The target is a GntR family transcriptional regulator from Anaerotignum faecicola.

Target sequence, possibly a single domain: MAKNELDLQMEDYQYLPLRDVVFRTLRQAILRGELKPGERLMEIRLANQLGVSRTPIREAIRMLELDGLVIMVPRKGAQVARSRKKI

Starting nanobody, numbered sequentially rather than by an antibody scheme: QVQLVESGGGLVQAGGSLRLSCAASGSSSNAVAQGWYRQAPGKQRELVAVIYSTGFKQYADSVEGRSTISSDNAKNTVYLQLSSLKPEDTAVYYCNAVVMNEDNPDIVLAYWGQGTQVTVSS

In silico complex, binder last:
Amino acid sequence: MAKNELDLQMEDYQYLPLRDVVFRTLRQAILRGELKPGERLMEIRLANQLGVSRTPIREAIRMLELDGLVIMVPRKGAQVARSRKKI
Amino acid sequence: QVQLVESGGGLVQAGGSLRLSCAASGSSSNAVAQGWYRQAPGKQRELVAVIYSTGFKQYADSVEGRSTISSDNAKNTVYLQLSSLKPEDTAVYYCNAVVMNEDNPDIVLAYWGQGTQVTVSS
């Protein structure tokens, strides 16, 4: 039996959460230094920059915090972490 | 439903340039982002460049300074200009479009083209 006989990608498209697209975009911006350590992540500004609502932005920022790339600062919101995770 | 057709691939000598084109057709072009990925033999598919509907762009480190992504909305076409090509750029290049679901804007449809081969000879 051939190992690749079944191609699971039978359609021209797949469904994805929008937050995952936003997460990958922001993660790369952090890792490349386009979003600098200590920089505040302004939800409305990012939403306007990417052309999406605030909901997927907020969800993506939560995922970045879980990965250690972002910290939450009381009353100031999310900031890029100053001690970077391994790339 | 969206269909993506790539063109512009081929064989080129190191140091050369290519322009890849991705023409979109179908019932909708409510794309959030459009971009290019590539996959070399034995490697995982990786992002090359992406352009958002707002004009915001991102590039992979490996092509930074050697590539430009652009769009022509009148033709529903996204271009990737690659210059100073290296043998390491040899891969199948895939066009991608991420389109908002009309019924649930928190979900997107990611469409893929069938790919175009780029081969850079040393």
């Amino acid at each position: 039996m051939a190992k690749n006989e079944l191609d699971l990608q039978m359609e021209d498209y797949q469904y994805l959460p929008l937050r995952d697209v936003v997460f990958r975009t922001l993660r790369q911006a952090i890792l490349r230094g386009e979003l600098k350590p200590g920089e505040r992540l302004m939800e409305i500004r990012l939403a306007n920059q990417l052309g999406v609502s605030r909901t997927p932005i907020r969800e993506a920022i939560r995922m970045l915090e879980l990965d250690g790339l972002v910290i939450m600062v009381p009353r100031k919101g999310a900031q890029v972490a100053r001690s970077r995770k391994k790339i | 439903q969206v269909q993506l057709v790539e063109s512009g691939g081929g064989l080129v000598q190191a140091g050369g340039s290519l322009r890849l084109s991705c023409a979109a057709s179908g019932s909708s072009s409510n794309a959030v982002a459009q971009g290019w990925y590539r996959q070399a033999p034995g490697k995982q598919r990786e992002l090359v460049a992406v352009i958002y509907s707002t004009g915001f762009k991102q590039y992979a480190d490996s092509v930074e300074g050697r590539s430009t992504i652009s769009s022509d909305n009148a033709k529903n076409t996204v271009y990737l200009q690659l210059s100073s090509l290296k043998p390491e750029d040899t891969a199948v290049y895939y066009c991608n479009a991420v389109v908002m679901n009309e019924d649930n804007p928190d979900i997107v449809l990611a469409y893929w083209g069938q790919g175009t081969q780029v081969t850079v000879s040393s």

Every structure and binding verdict here comes from computation, not from experiment.

What happens when the nanobody takes the swaps Y52R and Y111F together? Its Tyr52, in CDR2, hydrogen-bonds to target Thr25 and rests against Thr25 and Leu50, while Tyr111, in CDR3, touches target Tyr13. The variant is far inferior by the score to the starting sequence, which remains the working design. No reliable binding pose emerges. Arginine may suit the partly nonpolar patch poorly, but either swap could be responsible.

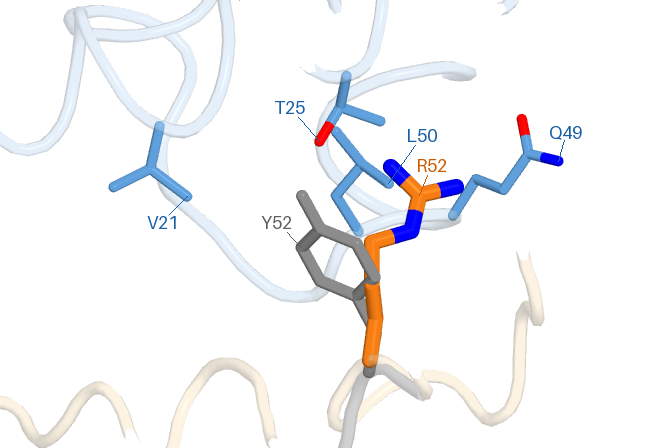
Y52R overlaid on the earlier pose, with the old side chain gray, the new one orange, and target Val21, Thr25, Gln49 and Leu50 blue. Each close-up shows one of several predicted models, with close polar atoms joined by dashes; only those that persist from model to model count as bonds in the text.

How does V108F fare on its own? Val108 in CDR3 pairs its backbone with that of target Leu16 and nestles against Leu16 and Leu18. By the score, this variant is far inferior, and its placement on the target is uncertain. Phenylalanine keeps the site hydrophobic, so the likely trouble is fitting a large ring beside two closely paired backbones.

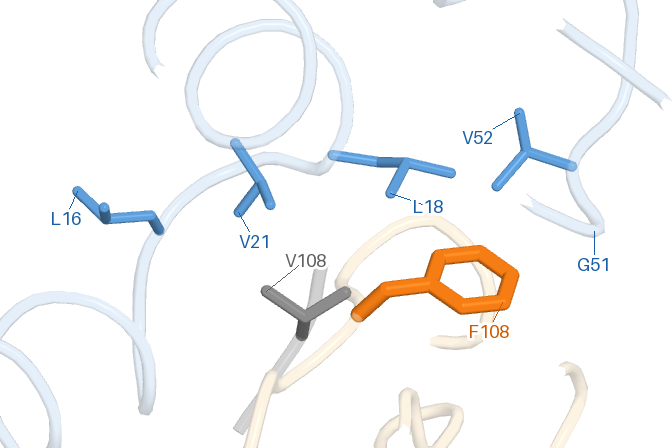
V108F beside target Leu16, Leu18 and Val21.

What about A110L with Y111P, further along CDR3? Ala110 makes a backbone hydrogen bond with target Gln14 and touches Leu16, and Tyr111 lies against target Tyr13. The pair proves far inferior by the score, leaving no dependable pose to inspect. Proline could distort a segment that runs along a target strand, and leucine could crowd it, though the two effects cannot be separated.

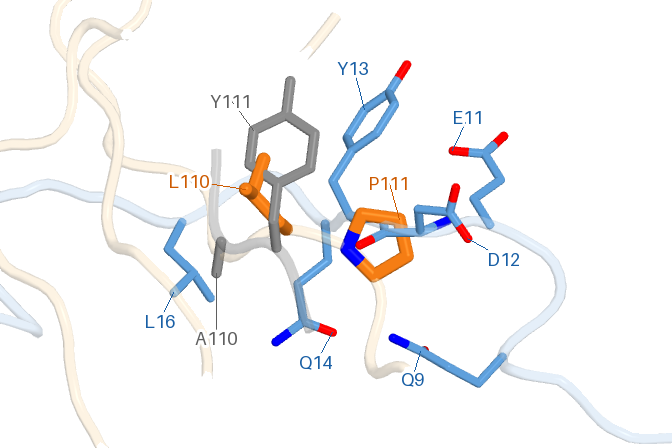
A110L and Y111P overlaid on the earlier pose, near target Asp12, Tyr13, Gln14 and Leu16.

What do two new charges, Y52D and I107K, do? The nanobody's Tyr52 contacts target Thr25 and Leu50, and its Ile107, in CDR3, leans on target Tyr15. The result is inferior to the working design by the score. The prediction settles on no clear arrangement, but both swaps put a charge where a largely nonpolar side chain sat, which may make burial costly.

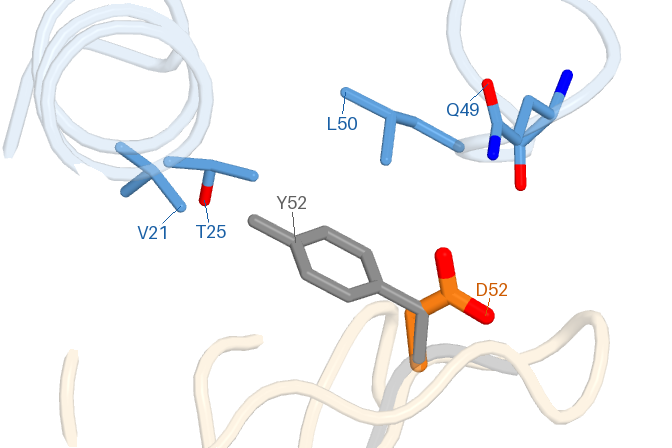
Y52D overlaid on the earlier pose, with target Val21, Thr25, Gln49 and Leu50.

What if CDR2 becomes less polar through Y52F and Q58L? Both original residues hydrogen-bond to target Thr25, with Gln58 reaching its backbone. The score is about level, and the working design stays as it is. Both bonds disappear, yet Phe52 still touches target Thr25 and Leu50, and Leu58 meets Thr25 and Ala29. Nonpolar contact with this helix may offset the lost bonds here.

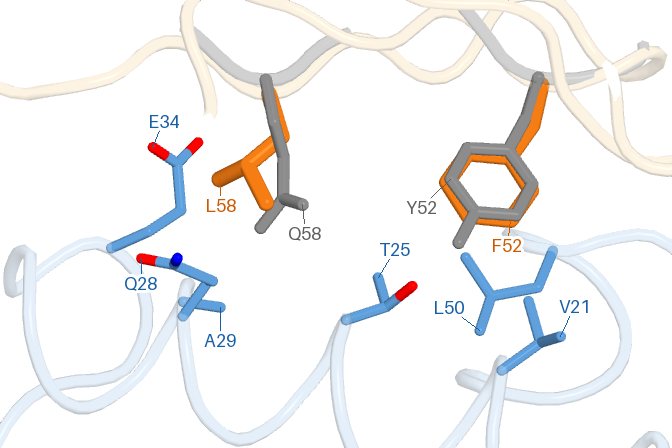
Y52F and Q58L among target Thr25, Gln28, Ala29 and Leu50.

How does F56L combine with I107K? Phe56 in CDR2 sits against target Gln49 and Leu50, and Ile107 against target Tyr15. This combination is far inferior by the score and cannot be placed with confidence. Losing an aromatic ring in one loop while adding a charge in the other plausibly disturbs two patches at once.

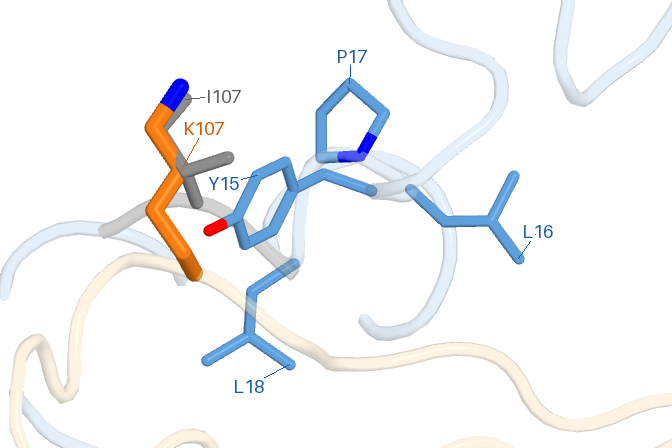
I107K near target Tyr15, Leu16, Pro17 and Leu18.

Where do Y52T and L109H lead? Tyr52 spans target Thr25 and Leu50, while Leu109 in CDR3 contacts target Tyr13 and Tyr15. They give a variant that is far inferior by the score, with no trustworthy pose. Threonine may be too short to stand in for a ring, and histidine may be too polar for the two target tyrosines.

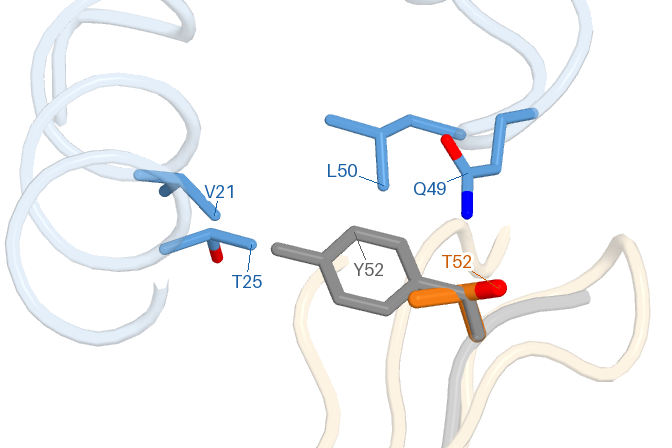
Y52T overlaid on the earlier pose, beside target Val21, Thr25, Gln49 and Leu50.

And Y52E with Y111W? These replace the nanobody tyrosines that touch target Thr25 and Leu50 in one case and Tyr13 in the other. By the score, the variant is far inferior. Its binding geometry is unresolved, so contacts cannot say whether the new acid, the larger ring or both are at fault.

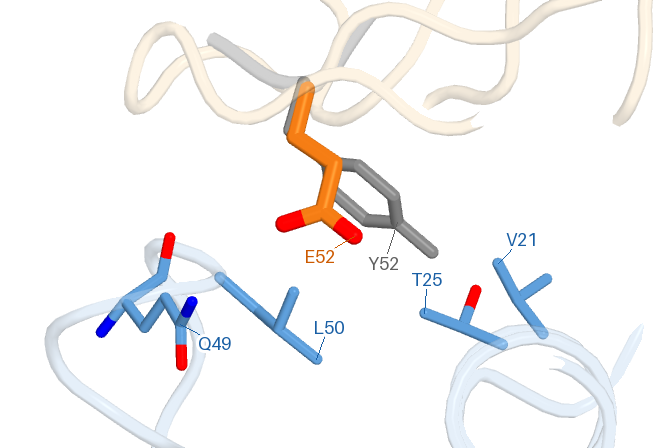
Y52E overlaid on the earlier pose, near target Val21, Thr25, Gln49 and Leu50.

What does T54H do alone? Thr54 in CDR2 hydrogen-bonds to the backbone of target Gln49 and touches Gln49 and Leu50. Histidine is far inferior here by the score, and no convincing complex is predicted. A compact hydroxyl-bearing side chain probably fits this helix end in a way that a bulkier ring cannot copy.

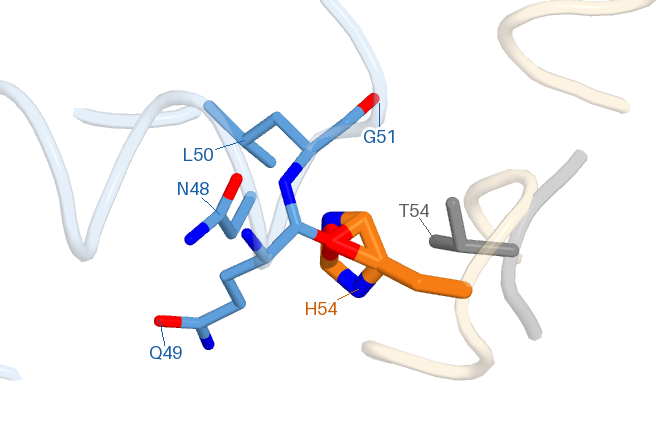
T54H beside target Asn48, Gln49, Leu50 and Gly51.

What comes of S53R and V98L? Ser53 in CDR2 has no consistent target contact, and Val98 in CDR3 only grazes target Val21. This variant is far superior by the score, and both swaps enter the working design. Arg53 hydrogen-bonds to the backbone of target Gly51, and Leu98 settles against Val21. Longer side chains seem to bridge gaps that the originals left open, although neither swap can claim the gain alone.

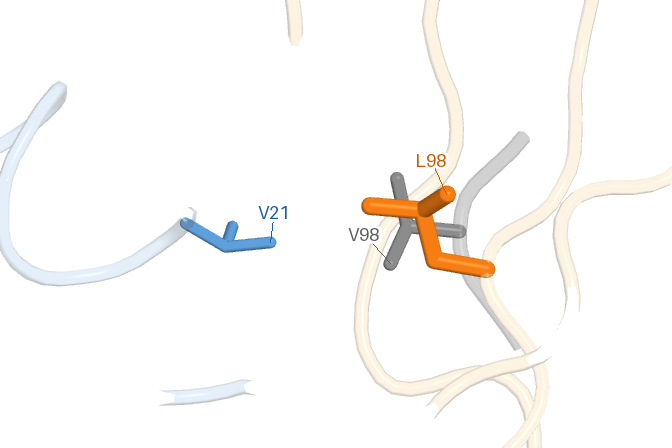
V98L next to target Val21.

How does this new working design respond to F56L and Y59D? Phe56 touches target Gln49 and Leu50, while Tyr59, also in CDR2, uses its backbone to hydrogen-bond to target Gln28 and Arg32. The variant comes out far inferior by the score. Asp59 keeps the bond to Arg32 and adds a salt bridge with it, but loses the bond to Gln28. Leu56 merely brushes target Thr25 and Glu34, and the nanobody's Leu109 loses contact with target Tyr13. The added charge pair apparently cannot repay those losses.

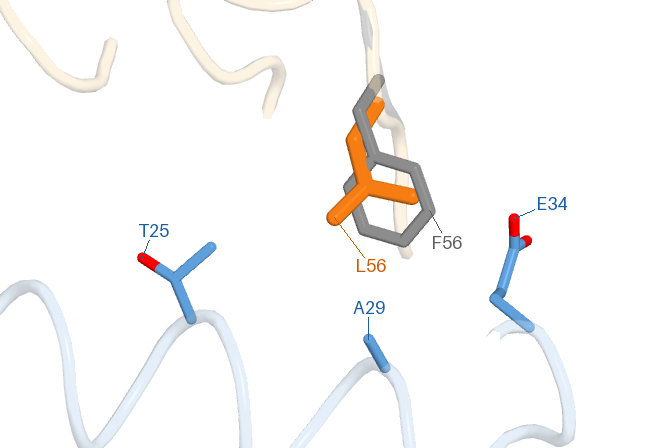
F56L with the old binder overlaid on the new pose, near target Thr25, Ala29 and Glu34.

What about F56M paired with A110L? Phe56 lies on target Gln49 and Leu50, and Ala110 shares a backbone hydrogen bond with target Gln14. The outcome is far inferior by the score, without a well-defined pose. Flexible methionine may be a poor substitute for a flat ring, and leucine may fit awkwardly beside the target strand.

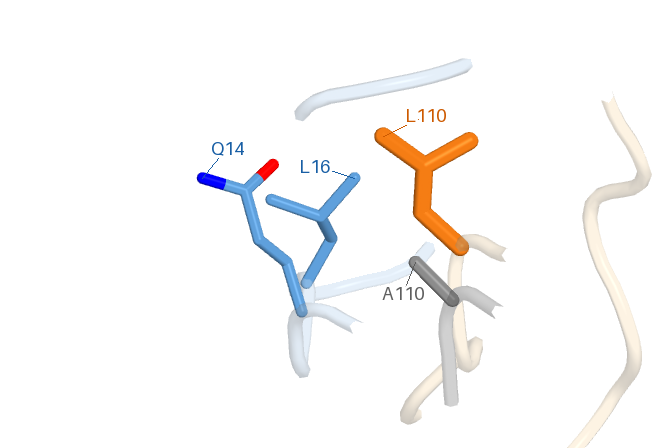
A110L beside target Gln14 and Leu16.

What does F56L do with no partner swap? Only the ring that meets target Gln49 and Leu50 is replaced. Even alone, the swap is far inferior by the score, and the nanobody's position becomes uncertain. This isolates position 56 and suggests that hydrophobicity is not enough there: the size and shape of phenylalanine probably matter.

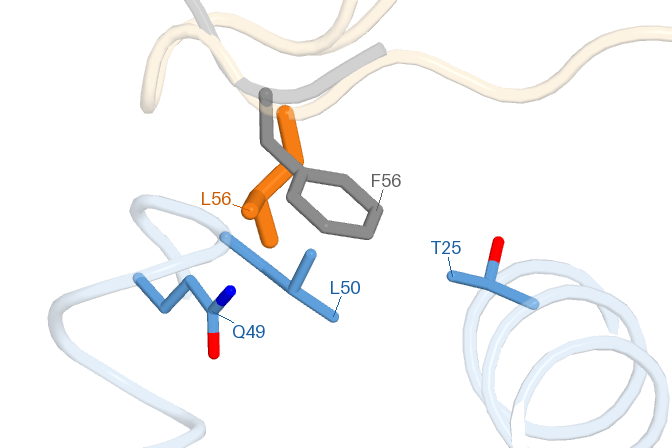
F56L overlaid on the earlier pose, with target Thr25, Gln49 and Leu50.

What difference does a hydroxyl make in A110S? In the working design, Ala110 holds target Gln14 through a backbone hydrogen bond. Serine is superior by the score and is carried forward. Ser110 keeps that bond and also lies against target Gln14 and Leu16. No new hydrogen bond to the target appears, so a snugger fit is the likelier explanation.

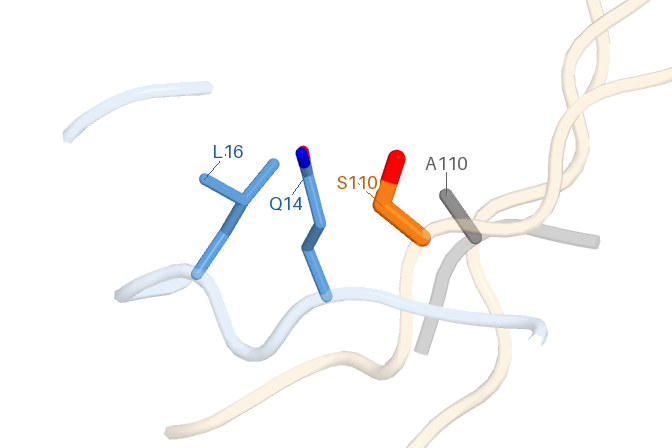
A110S with target Gln14 and Leu16.

How does a larger ring, F56W, compare? Phe56 now contacts target Thr25, Gln49 and Leu50. By the score, tryptophan is far inferior. It touches the same residues, but elsewhere the nanobody's Gln58 stops packing against target Thr25, Tyr59 loses its bond to target Gln28, and Ser110 loses its packing with target Gln14. The extra bulk may shift the whole binder enough to loosen other contacts.

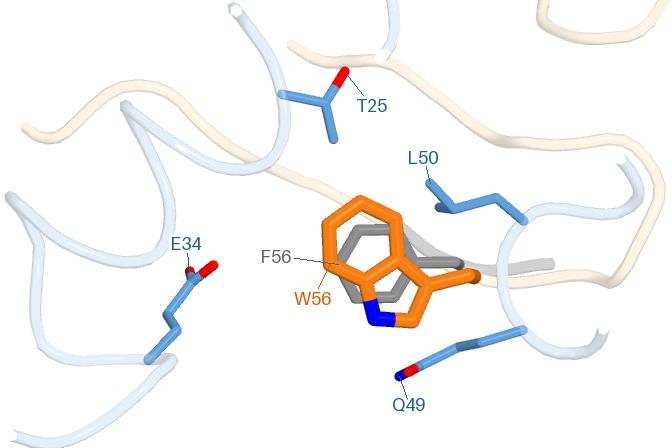
F56W among target Thr25, Glu34, Gln49 and Leu50.

What do Y52F and Q58L do in the current working design? Tyr52 and Gln58 still hydrogen-bond to target Thr25 and rest against it, with Tyr52 also touching target Leu50 and Gln58 touching target Gln28. This time the pair is far inferior by the score. Phe52 keeps its packing and Leu58 reaches target Thr25, Gln28, Ala29 and Arg32, but both hydrogen bonds are gone. Those bonds may matter more in this background, though the contacts do not explain why the same swaps made little difference earlier.

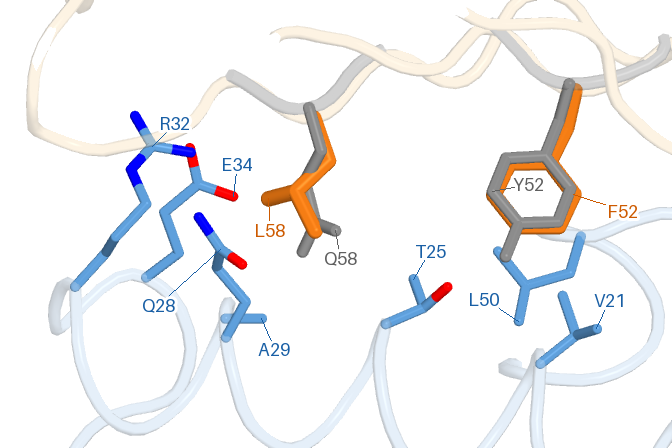
Y52F and Q58L with target Thr25, Gln28, Ala29, Arg32 and Leu50.

Where do S110N and Y111F leave things? Ser110 pairs with the backbone of target Gln14 and touches Gln14 and Leu16, while Tyr111 meets target Tyr13. The variant is roughly tied by the score, so neither swap is kept. Asn110 retains serine's contacts and adds a hydrogen bond to the backbone of target Tyr13, whereas Phe111 makes no lasting contact. A gain and a loss may be cancelling.

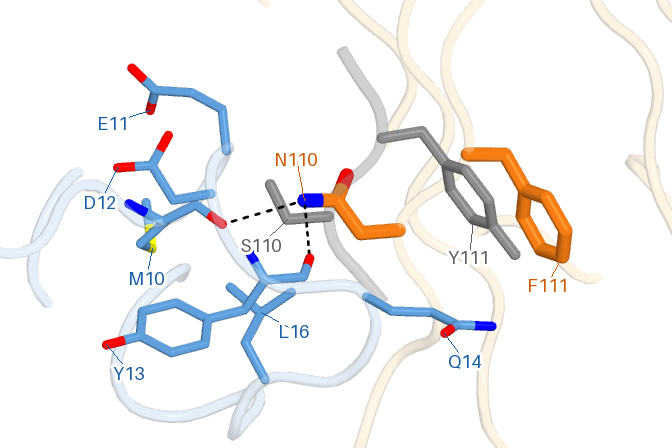
S110N and Y111F near target Asp12, Tyr13, Gln14 and Leu16.

What follows from M100F and L109I, both in CDR3? Met100 has no regular contact with the target, and Leu109 rests on target Tyr13 and Tyr15. Together they are superior by the score, and both join the working design. Phe100 now reaches target Leu18, while Ile109 keeps both tyrosine contacts. The added hydrophobic contact is a plausible reason, but isoleucine's preference for strand geometry could also contribute.

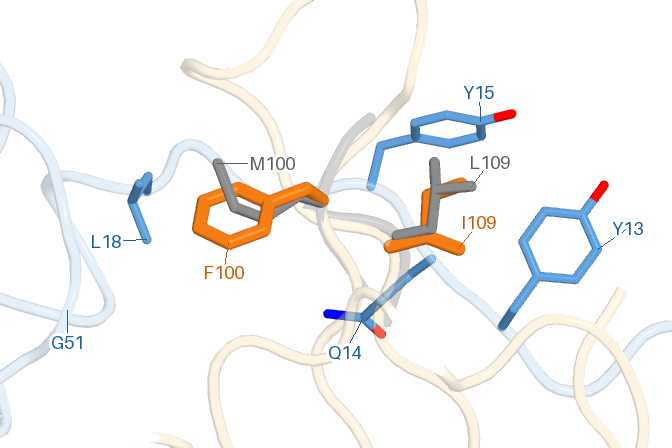
M100F and L109I with target Tyr13, Tyr15 and Leu18.

What is the effect of the smaller residues in Y52S and S110G? Tyr52 hydrogen-bonds to target Thr25 and covers Thr25 and Leu50, and Ser110 bonds to the backbone of target Gln14 and touches Leu16. This variant is far inferior by the score. Ser52 only skims target Gln49 and Leu50, and Gly110 retains just the backbone bond. The nanobody's Arg53 gains packing with target Gly51, but Thr54 loses target Leu50 and Tyr59 loses its bond to target Gln28. Removing side-chain volume probably leaves gaps and lets CDR2 slip.

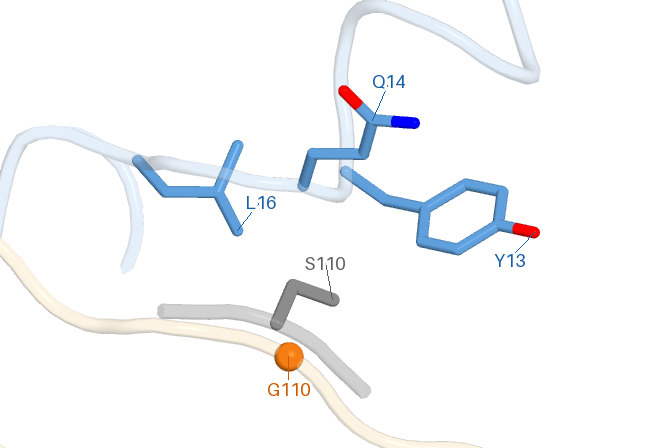
S110G beside target Tyr13, Gln14 and Leu16.

The best design overall carries S53R, V98L, M100F, L109I and A110S. It is far superior to the start by the score, and its interface is predicted with confidence.

Final sequence: QVQLVESGGGLVQAGGSLRLSCAASGSSSNAVAQGWYRQAPGKQRELVAVIYRTGFKQYADSVEGRSTISSDNAKNTVYLQLSSLKPEDTAVYYCNALVFNEDNPDIVISYWGQGTQVTVSS

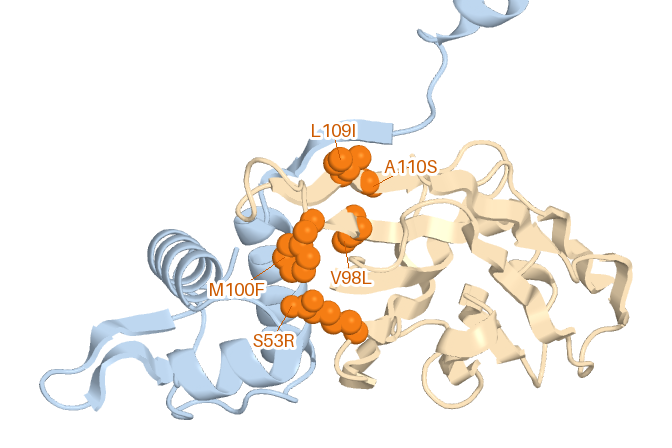
The whole final complex, with the target pale blue, the binder pale orange and side chains that differ from the start as orange spheres.

So what does this target want from a binder? The predictions favor a CDR3 that runs along the target's strand, with the backbones of binder Asp106, Val108, Ser110 and Trp112 bonding to target Leu18, Leu16, Gln14 and Asp12, respectively. Branched nonpolar side chains at 107 to 109, together with Tyr111, cover the target's tyrosines and leucines there. Serine is favored over alanine at 110. Binder Leu98 and Phe100 extend the hydrophobic contact to target Val21 and Leu18, though each arrives alongside another swap.

In CDR2, the predictions favor tyrosine at 52, threonine at 54 and phenylalanine at 56 around target Thr25, Gln49 and Leu50. Polar contacts surround them: binder Arg53 and Gln58 reach the target's backbone, the backbone of Tyr59 bonds to target Gln28 and Arg32, and framework Asp61 and Glu64 form salt bridges with that same arginine.

The clearest things to avoid are phenylalanine at 108, histidine at 54, and leucine or tryptophan at 56, each unfavorable as a lone swap. Paired swaps also caution against small or charged residues at 52, lysine at 107, histidine at 109, leucine or glycine at 110, proline at 111, and giving up both hydrogen bonds to target Thr25. Predicted binding improves when the existing rings and backbone pairing stay in place and underused positions reach nearby target surface.